# Side-chain edits in a minibinder against cypemycin cysteine dehydrogenase

The target was cypemycin cysteine dehydrogenase (decarboxylating) from Streptomyces sp.

Target sequence: MNVEKFEGAELHVHVTGSISAALVPWWIHWLREFQPELVVNVSVTPAASRFLAVRALRHLANGKVWVDSWDDPDVPPEVNSGKSGASECFLVFPATLDTVMRLAQGRADSPALMMLQLTDAPLVIADTFPGSNEIVENNVQTLKLRPNVEFAPRVNGVRASNRQTAEVGFNLPGALAAANRMRKEGRSGE

Starting binder sequence: SKVETLDIMVEAIQNMQKQVQKIQKKGYQGELKSIKKQVKEAQEIVKERFEEYFKEMDEMGLGDDPDLKKRKKNIKEKLKMREDLFDDKDLNN

Computed backbone of the complex, before any changes:
Amino acid sequence: MNVEKFEGAELHVHVTGSISAALVPWWIHWLREFQPELVVNVSVTPAASRFLAVRALRHLANGKVWVDSWDDPDVPPEVNSGKSGASECFLVFPATLDTVMRLAQGRADSPALMMLQLTDAPLVIADTFPGSNEIVENNVQTLKLRPNVEFAPRVNGVRASNRQTAEVGFNLPGALAAANRMRKEGRSGE
Amino acid sequence: SKVETLDIMVEAIQNMQKQVQKIQKKGYQGELKSIKKQVKEAQEIVKERFEEYFKEMDEMGLGDDPDLKKRKKNIKEKLKMREDLFDDKDLNN
């Protein structure tokens, strides 16, 4: 299989409430097995916790794992500074339509949204939402105005209307490749 | 431990199978094909890793341990049950 190595030492994965969230424990396991020294922090929205066991992530990830609610005592205070440990990149994996729209509108009404709005580190969005309209597309373009934000590459861009493999942004190797490129292009000596 | 991580992955596979079943019952068509394919691939990989683990136990002379035999049977049963969720028609279309 084609594998992609994250070239940093630490990253944060924010998991939102798509059925693809059920696959995240598998992808965290894969990432940790391929790169055992990589520190992986994970946040999970309450909606996403309906698709996966947070306990599984606490076992599989070697960084901090918390639920995206101000009521969760495990939420680190550093989210208010756009930080998650020493994370060099942030992935929204998967990203729901709701999450993308909230990010595009500047919302910060959850700990993870606060963190993601404030970070200057590469932020890669693995969108999994069906279809698009002009309102959705405009918000996506607004979000892309942030210089540190990219969407994960979609694999095999085939239109769903012709009943071939649908494009999805839920693509961890592609997201890591984008993060690696962004880290290289964005470094200014800081 | 290695076996503890494998147990967690079996639980993750069972959860993925349950989520696929829920989507099929609700009739959602969105990402279903891609998710089914990924779940099948993950299931095959986990099965292969358990076969490697059991081979290692056999090589250590532990293959006849009653607890290991029970685990082998339980895992085989947990991973077997979901073939009906992954009809080849659904995976190839």

All structures and outcomes were computed predictions, and none was measured in a laboratory.

## Design 1: Asn5 and Trp16

With asparagine in place of the binder's Thr5 and tryptophan in place of Met16, the predicted verdict for binding was no change. Neither this design nor the starting binder could be placed reliably on the target, so there were no contacts to compare. The starting binder remained the parent, the best design so far and the basis for further edits.

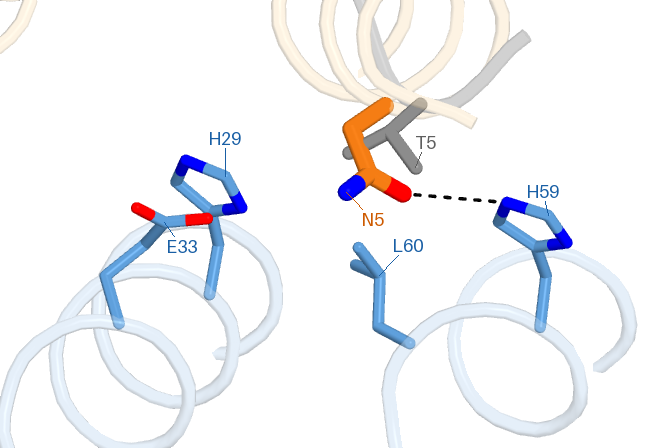
Asparagine (orange) in place of binder Thr5 (gray), with target His29, Glu33, His59 and Leu60 (blue). In every panel, a dashed line is a polar contact in that particular model; only those that persist from model to model count as bonds in the text.

## Design 2: Phe45

Phenylalanine in place of Ile45, in the binder's second helix, ranked better than the parent in predicted binding. A defined pose emerged, with the new ring against target Trp26, Glu33 and Phe34. A broad aromatic face probably suited this ring-rich patch better than branched isoleucine did. The edit was carried forward.

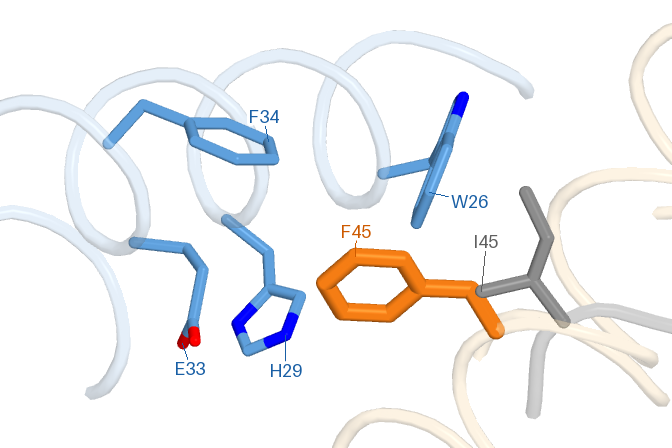
Phenylalanine in place of binder Ile45, with target Trp26, His29, Glu33 and Phe34.

## Design 3: Trp29 and Ile45

The computed binding call for tryptophan in place of Gln29 and isoleucine in place of Phe45 was a loss. Binder Gln29, in a loop, had made no lasting contact, whereas Phe45 had rested on target Trp26, Glu33 and Phe34. The pose became uncertain again, most plausibly because that ring was gone. The parent was retained.

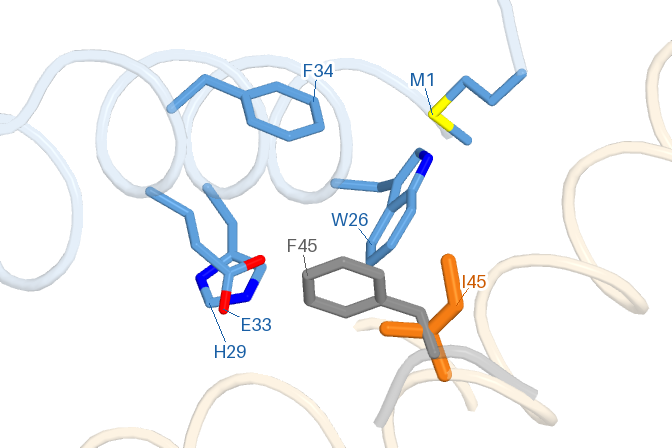
Isoleucine in place of binder Phe45, with target Trp26, His29, Glu33 and Phe34.

## Design 4: Val8 and Val35

Valine in place of both Ile8 and Ile35 produced far tighter predicted binding than the parent showed. Before and after, position 8 in the binder's first helix lay against target Ala56, His59 and Leu60, and position 35 in the second against target Ile19 and Leu23. These unchanged partners did not explain the gain, although the smaller side chains may have let the helices seat more comfortably. Both edits were kept, their separate contributions unknown.

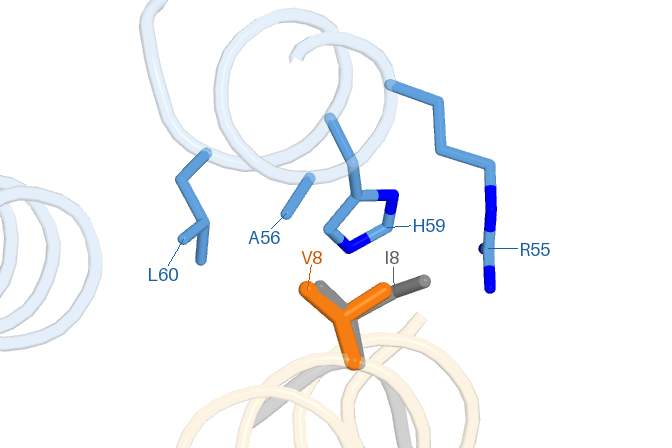
Valine in place of binder Ile8, with target Arg55, Ala56, His59 and Leu60.

## Design 5: Tyr16 and His49

Taken as a pair, tyrosine in place of Met16 and histidine in place of Arg49 appeared to disfavor predicted binding strongly. Flexible binder Met16 had fitted against target Ala22, Leu23 and Trp26, and binder Arg49 had formed a salt bridge with target Glu33. No reliable pose survived. A rigid ring may have crowded the first site, or the shorter, mostly neutral histidine may have failed at the second. Both edits were dropped.

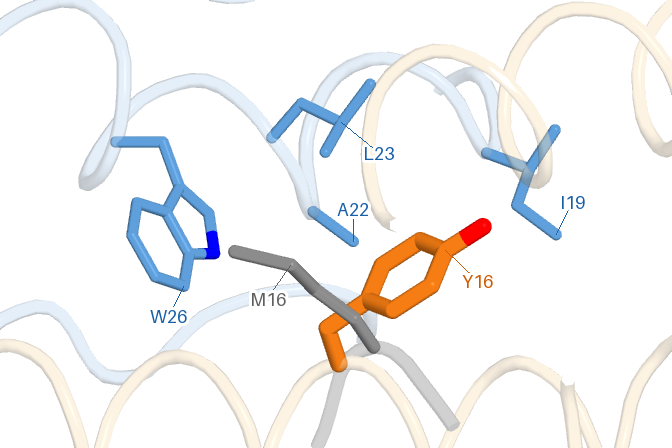
Tyrosine in place of binder Met16, with target Ile19, Ala22, Leu23 and Trp26.

## Design 6: Met39 and Met42

Against the parent, methionine in place of both Val39 and Ala42 likely lost on predicted binding. In the binder's second helix, position 39 still only grazed target Leu23, and position 42 still met target Trp26. The longer chains found no new partners and may have nudged the first helix, where binder Ala12 replaced Met9 against target Pro25. Binder Glu11 gained a salt bridge to target Arg55, but binder Lys22 approached the like charge of target Arg50. The parent stood.

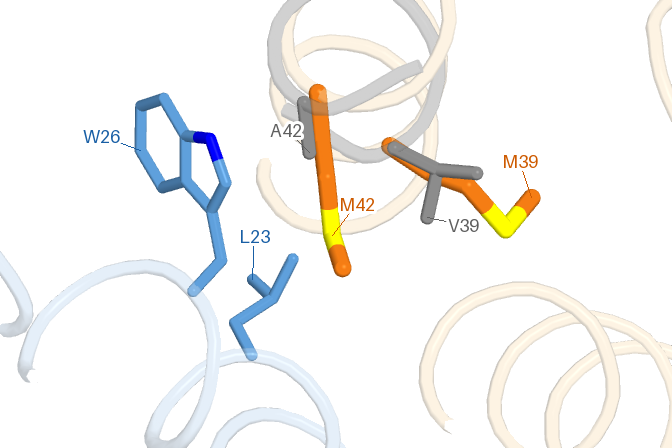
Methionine in place of binder Val39 and Ala42, with target Leu23 and Trp26.

## Design 7: Val19 and Tyr31

With valine in place of Gln19 and tyrosine in place of Glu31, the predicted verdict was a large impairment. Binder Gln19 had leaned on target Ile19 and Phe51, while the shorter valine only brushed target Ile19 and Ala22. Binder position 31 kept contact with target Ile19 and a hydrogen bond to Ser20, but traded target Thr128 for Gly157 and Val158. The pose shifted, and binder Asn15 lost its hydrogen bond to the backbone of target Phe51. Either edit could have been responsible, and neither was kept.

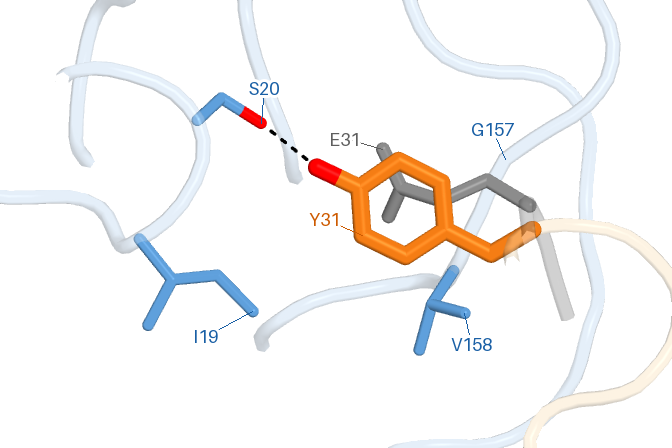
Tyrosine in place of binder Glu31, with the old binder overlaid on the new pose beside target Ile19, Ser20, Gly157 and Val158.

## Design 8: Lys31 and Ser93

Lysine in place of Glu31, with serine in place of Asn93, ranked far below the parent in predicted binding. The binder's terminal Asn93 had lacked a steady partner, but its Glu31 had touched target Ile19 and Thr128 and hydrogen-bonded to Ser20. The pose became unreliable, perhaps because lysine's positive side chain cannot accept a hydrogen bond as a carboxylate does. Both edits were discarded.

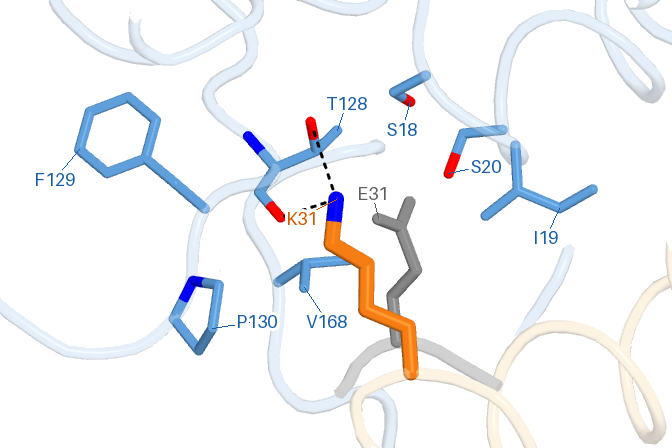
Lysine in place of binder Glu31, with target Ser18, Ile19, Ser20 and Thr128.

## Design 9: Val5 and Lys31

The computed call for valine in place of Thr5 and lysine in place of Glu31 was a large loss. Valine lacks the hydroxyl that probably let binder Thr5 hydrogen-bond to target His59, and the carboxylate beside target Ser20 was again missing. With no dependable pose, the cost of Val5 could not be separated from that of Lys31. The parent was unchanged.

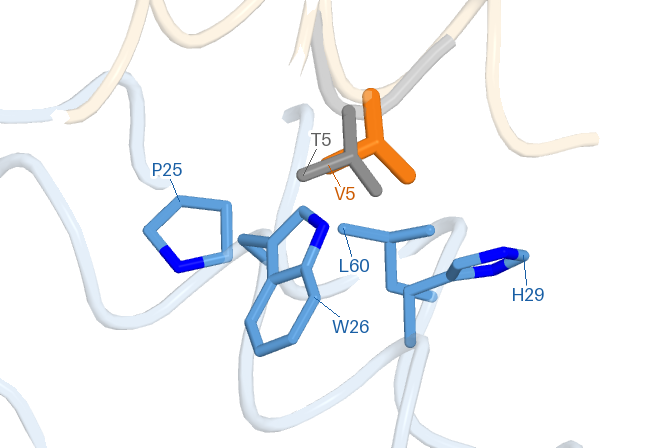
Valine in place of binder Thr5, with the old binder overlaid on the new pose beside target Pro25, Trp26, His29 and Leu60.

## Design 10: Ile8 and Lys31

Compared with the parent, isoleucine in place of Val8 and lysine in place of Glu31 produced far looser predicted binding. Binder Val8 had nestled against target Ala56, His59 and Leu60, but this design had no settled placement. Ile8 had allowed a defined pose earlier, so the likelier cause was Lys31, common to three designs that lost theirs. Neither edit was adopted.

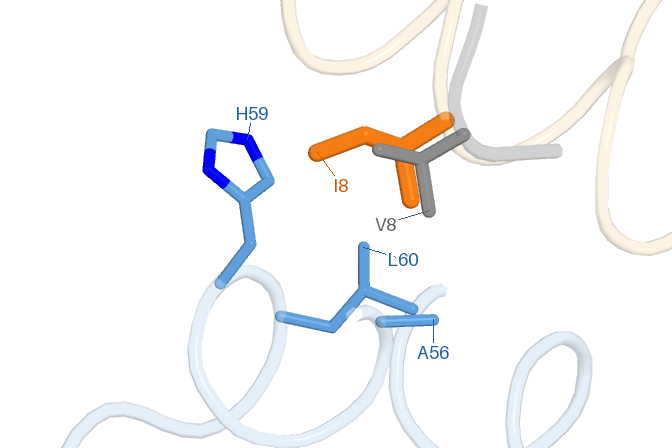
Isoleucine in place of binder Val8, with target Ala56, His59 and Leu60.

## Design 11: Thr9 and Lys45

Taken together, threonine in place of Met9 and lysine in place of Phe45 appeared to weigh heavily against predicted binding. Binder Met9 had spanned target Pro25, Trp26, His29 and Leu60, of which threonine reached only Trp26 and His29. Binder Phe45 had covered target Trp26, His29 and Glu33, of which lysine kept only Trp26. Both edits probably thinned the nonpolar packing, and new contacts, including one from binder Gln29 to target Arg163, did not compensate. The parent was retained.

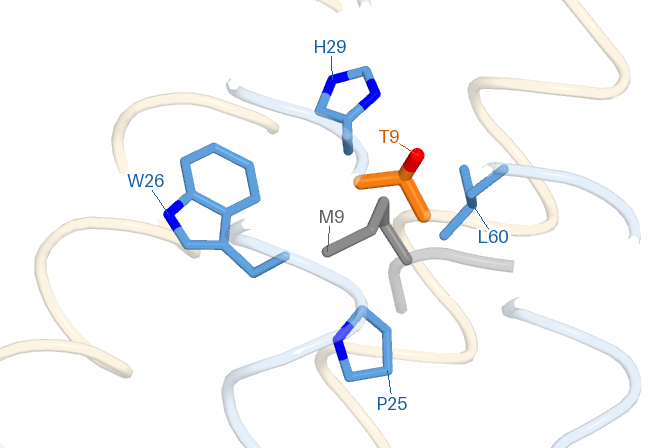
Threonine in place of binder Met9, with target Pro25, Trp26, His29 and Leu60.

## Design 12: Glu21 and Lys29

Against the parent, glutamate in place of Gln21 and lysine in place of Gln29 likely won on predicted binding, by a wide margin. Neither glutamine had held a steady contact. Binder Glu21 made none either, and Lys29 only skimmed target Val158, while binder Phe45 added contact with target Trp30. These small changes did not account for so large a gain. Both edits entered the parent.

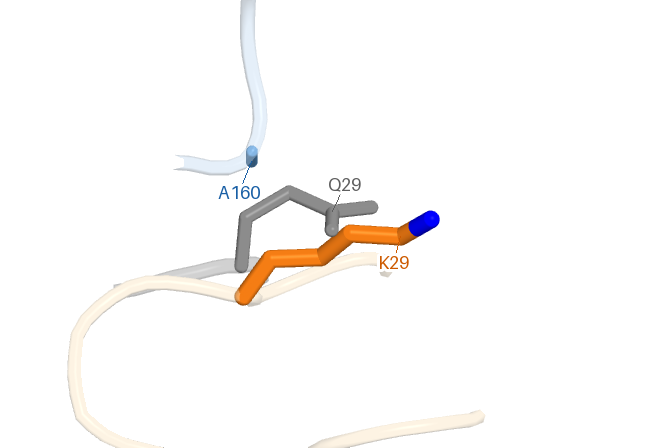
Lysine in place of binder Gln29, with target Ala160.

## Design 13: Ile46

With isoleucine in place of Val46, the predicted verdict was essentially no change. Binder Val46 had no regular partner, and isoleucine just reached target His29, suggesting a peripheral site. Gains elsewhere, including a salt bridge from binder Glu11 to target Arg55, may have offset hydrogen bonds lost between binder Glu31 and the target's Ser18 and Ser20 backbone. The edit was not kept.

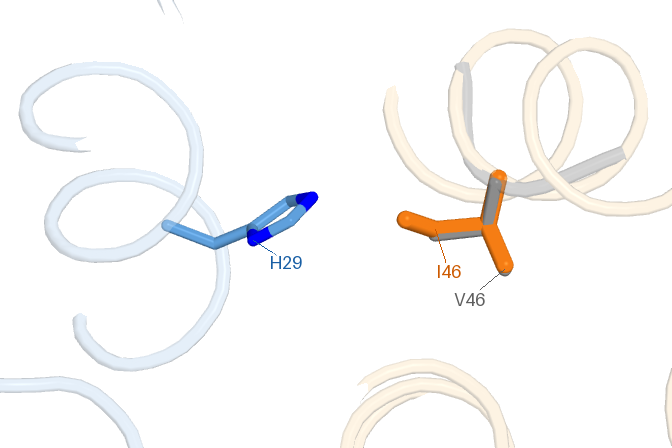
Isoleucine in place of binder Val46, with target His29.

## Design 14: Trp34 and Met35

Tryptophan in place of Ser34, with methionine in place of Val35, ranked far worse than the parent in predicted binding. Binder Ser34 had only glanced off target Asn156 and Val168, whereas tryptophan spread over target Ser20, Leu23, Gly157, Val158 and Phe170. However, binder position 35 kept target Leu23 but lost Ile19, binder Gln19 left target Ala22 and Phe51, and binder Glu31 lost its hydrogen bond to target Ser18. The added bulk seemed to disturb the surrounding fit, and both edits were dropped.

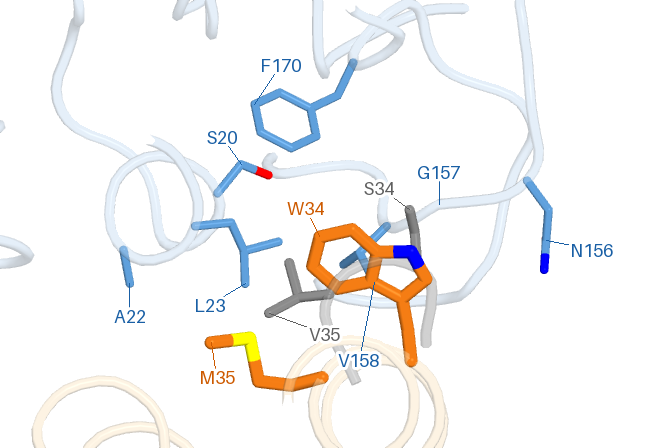
Tryptophan in place of binder Ser34 and methionine in place of Val35, with target Ser20, Leu23, Val158 and Phe170.

## Design 15: Gly10 and Gly23

The computed binding call for glycine in place of both Val10 and Ile23 was a gain. In the binder's first helix, position 10 had no steady contact before or after, and position 23 gave up its contact with target Ile19. Meanwhile, binder Glu11 formed a salt bridge with target Arg55, and binder Val35 reached target Ser20. Glycine usually destabilizes helices, but removing bulk may have allowed a small adjustment in fit. Both edits were kept.

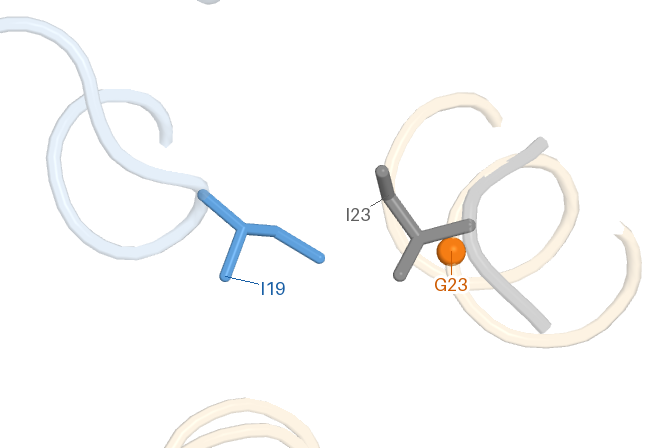
Glycine in place of binder Ile23, with target Ile19.

## The final design and the target's preferences

Design 15 was the best overall, with a confidently modelled interface and predicted binding far better than at the start. It carried Val8, Gly10, Glu21, Gly23, Lys29, Val35 and Phe45.

Final binder sequence: SKVETLDVMGEAIQNMQKQVEKGQKKGYKGELKSVKKQVKEAQEFVKERFEEYFKEMDEMGLGDDPDLKKRKKNIKEKLKMREDLFDDKDLNN

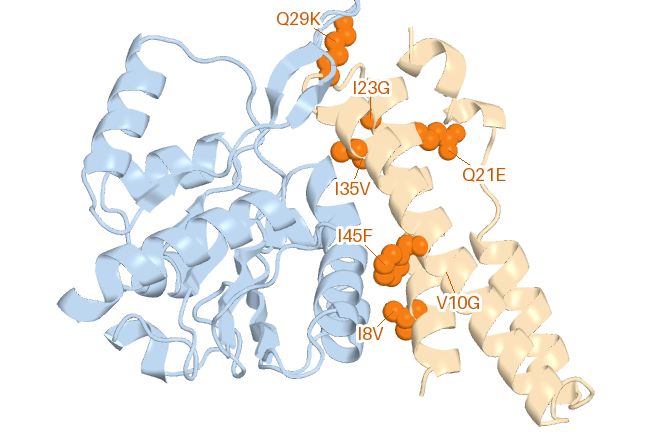
The final complex, with the target pale blue, the binder pale orange and side chains that differ from the start as orange spheres.

The predictions favored an aromatic ring at binder position 45, against target Trp26, His29, Trp30 and Phe34, the only gain traced to a single edit. Paired edits pointed to compact valines at binder positions 8 and 35, facing target Leu60 and Leu23 respectively, and to flexible methionines at 9 and 16. Binder Glu21 with Lys29, and Gly10 with Gly23, were also favored as pairs, for less evident reasons.

The preferred polar contacts included a carboxylate at binder position 31, hydrogen-bonded to target Ser18 and Ser20. Binder Arg49 and Glu11 paired with target Glu33 and Arg55, binder Thr5 hydrogen-bonded to target His59, and binder Gln19 lay against target Phe51. On the evidence of paired edits, the choices to avoid in the binder were lysine or tyrosine at 31, polar residues at 9 and 45, and added bulk at 34, 35, 39 and 42.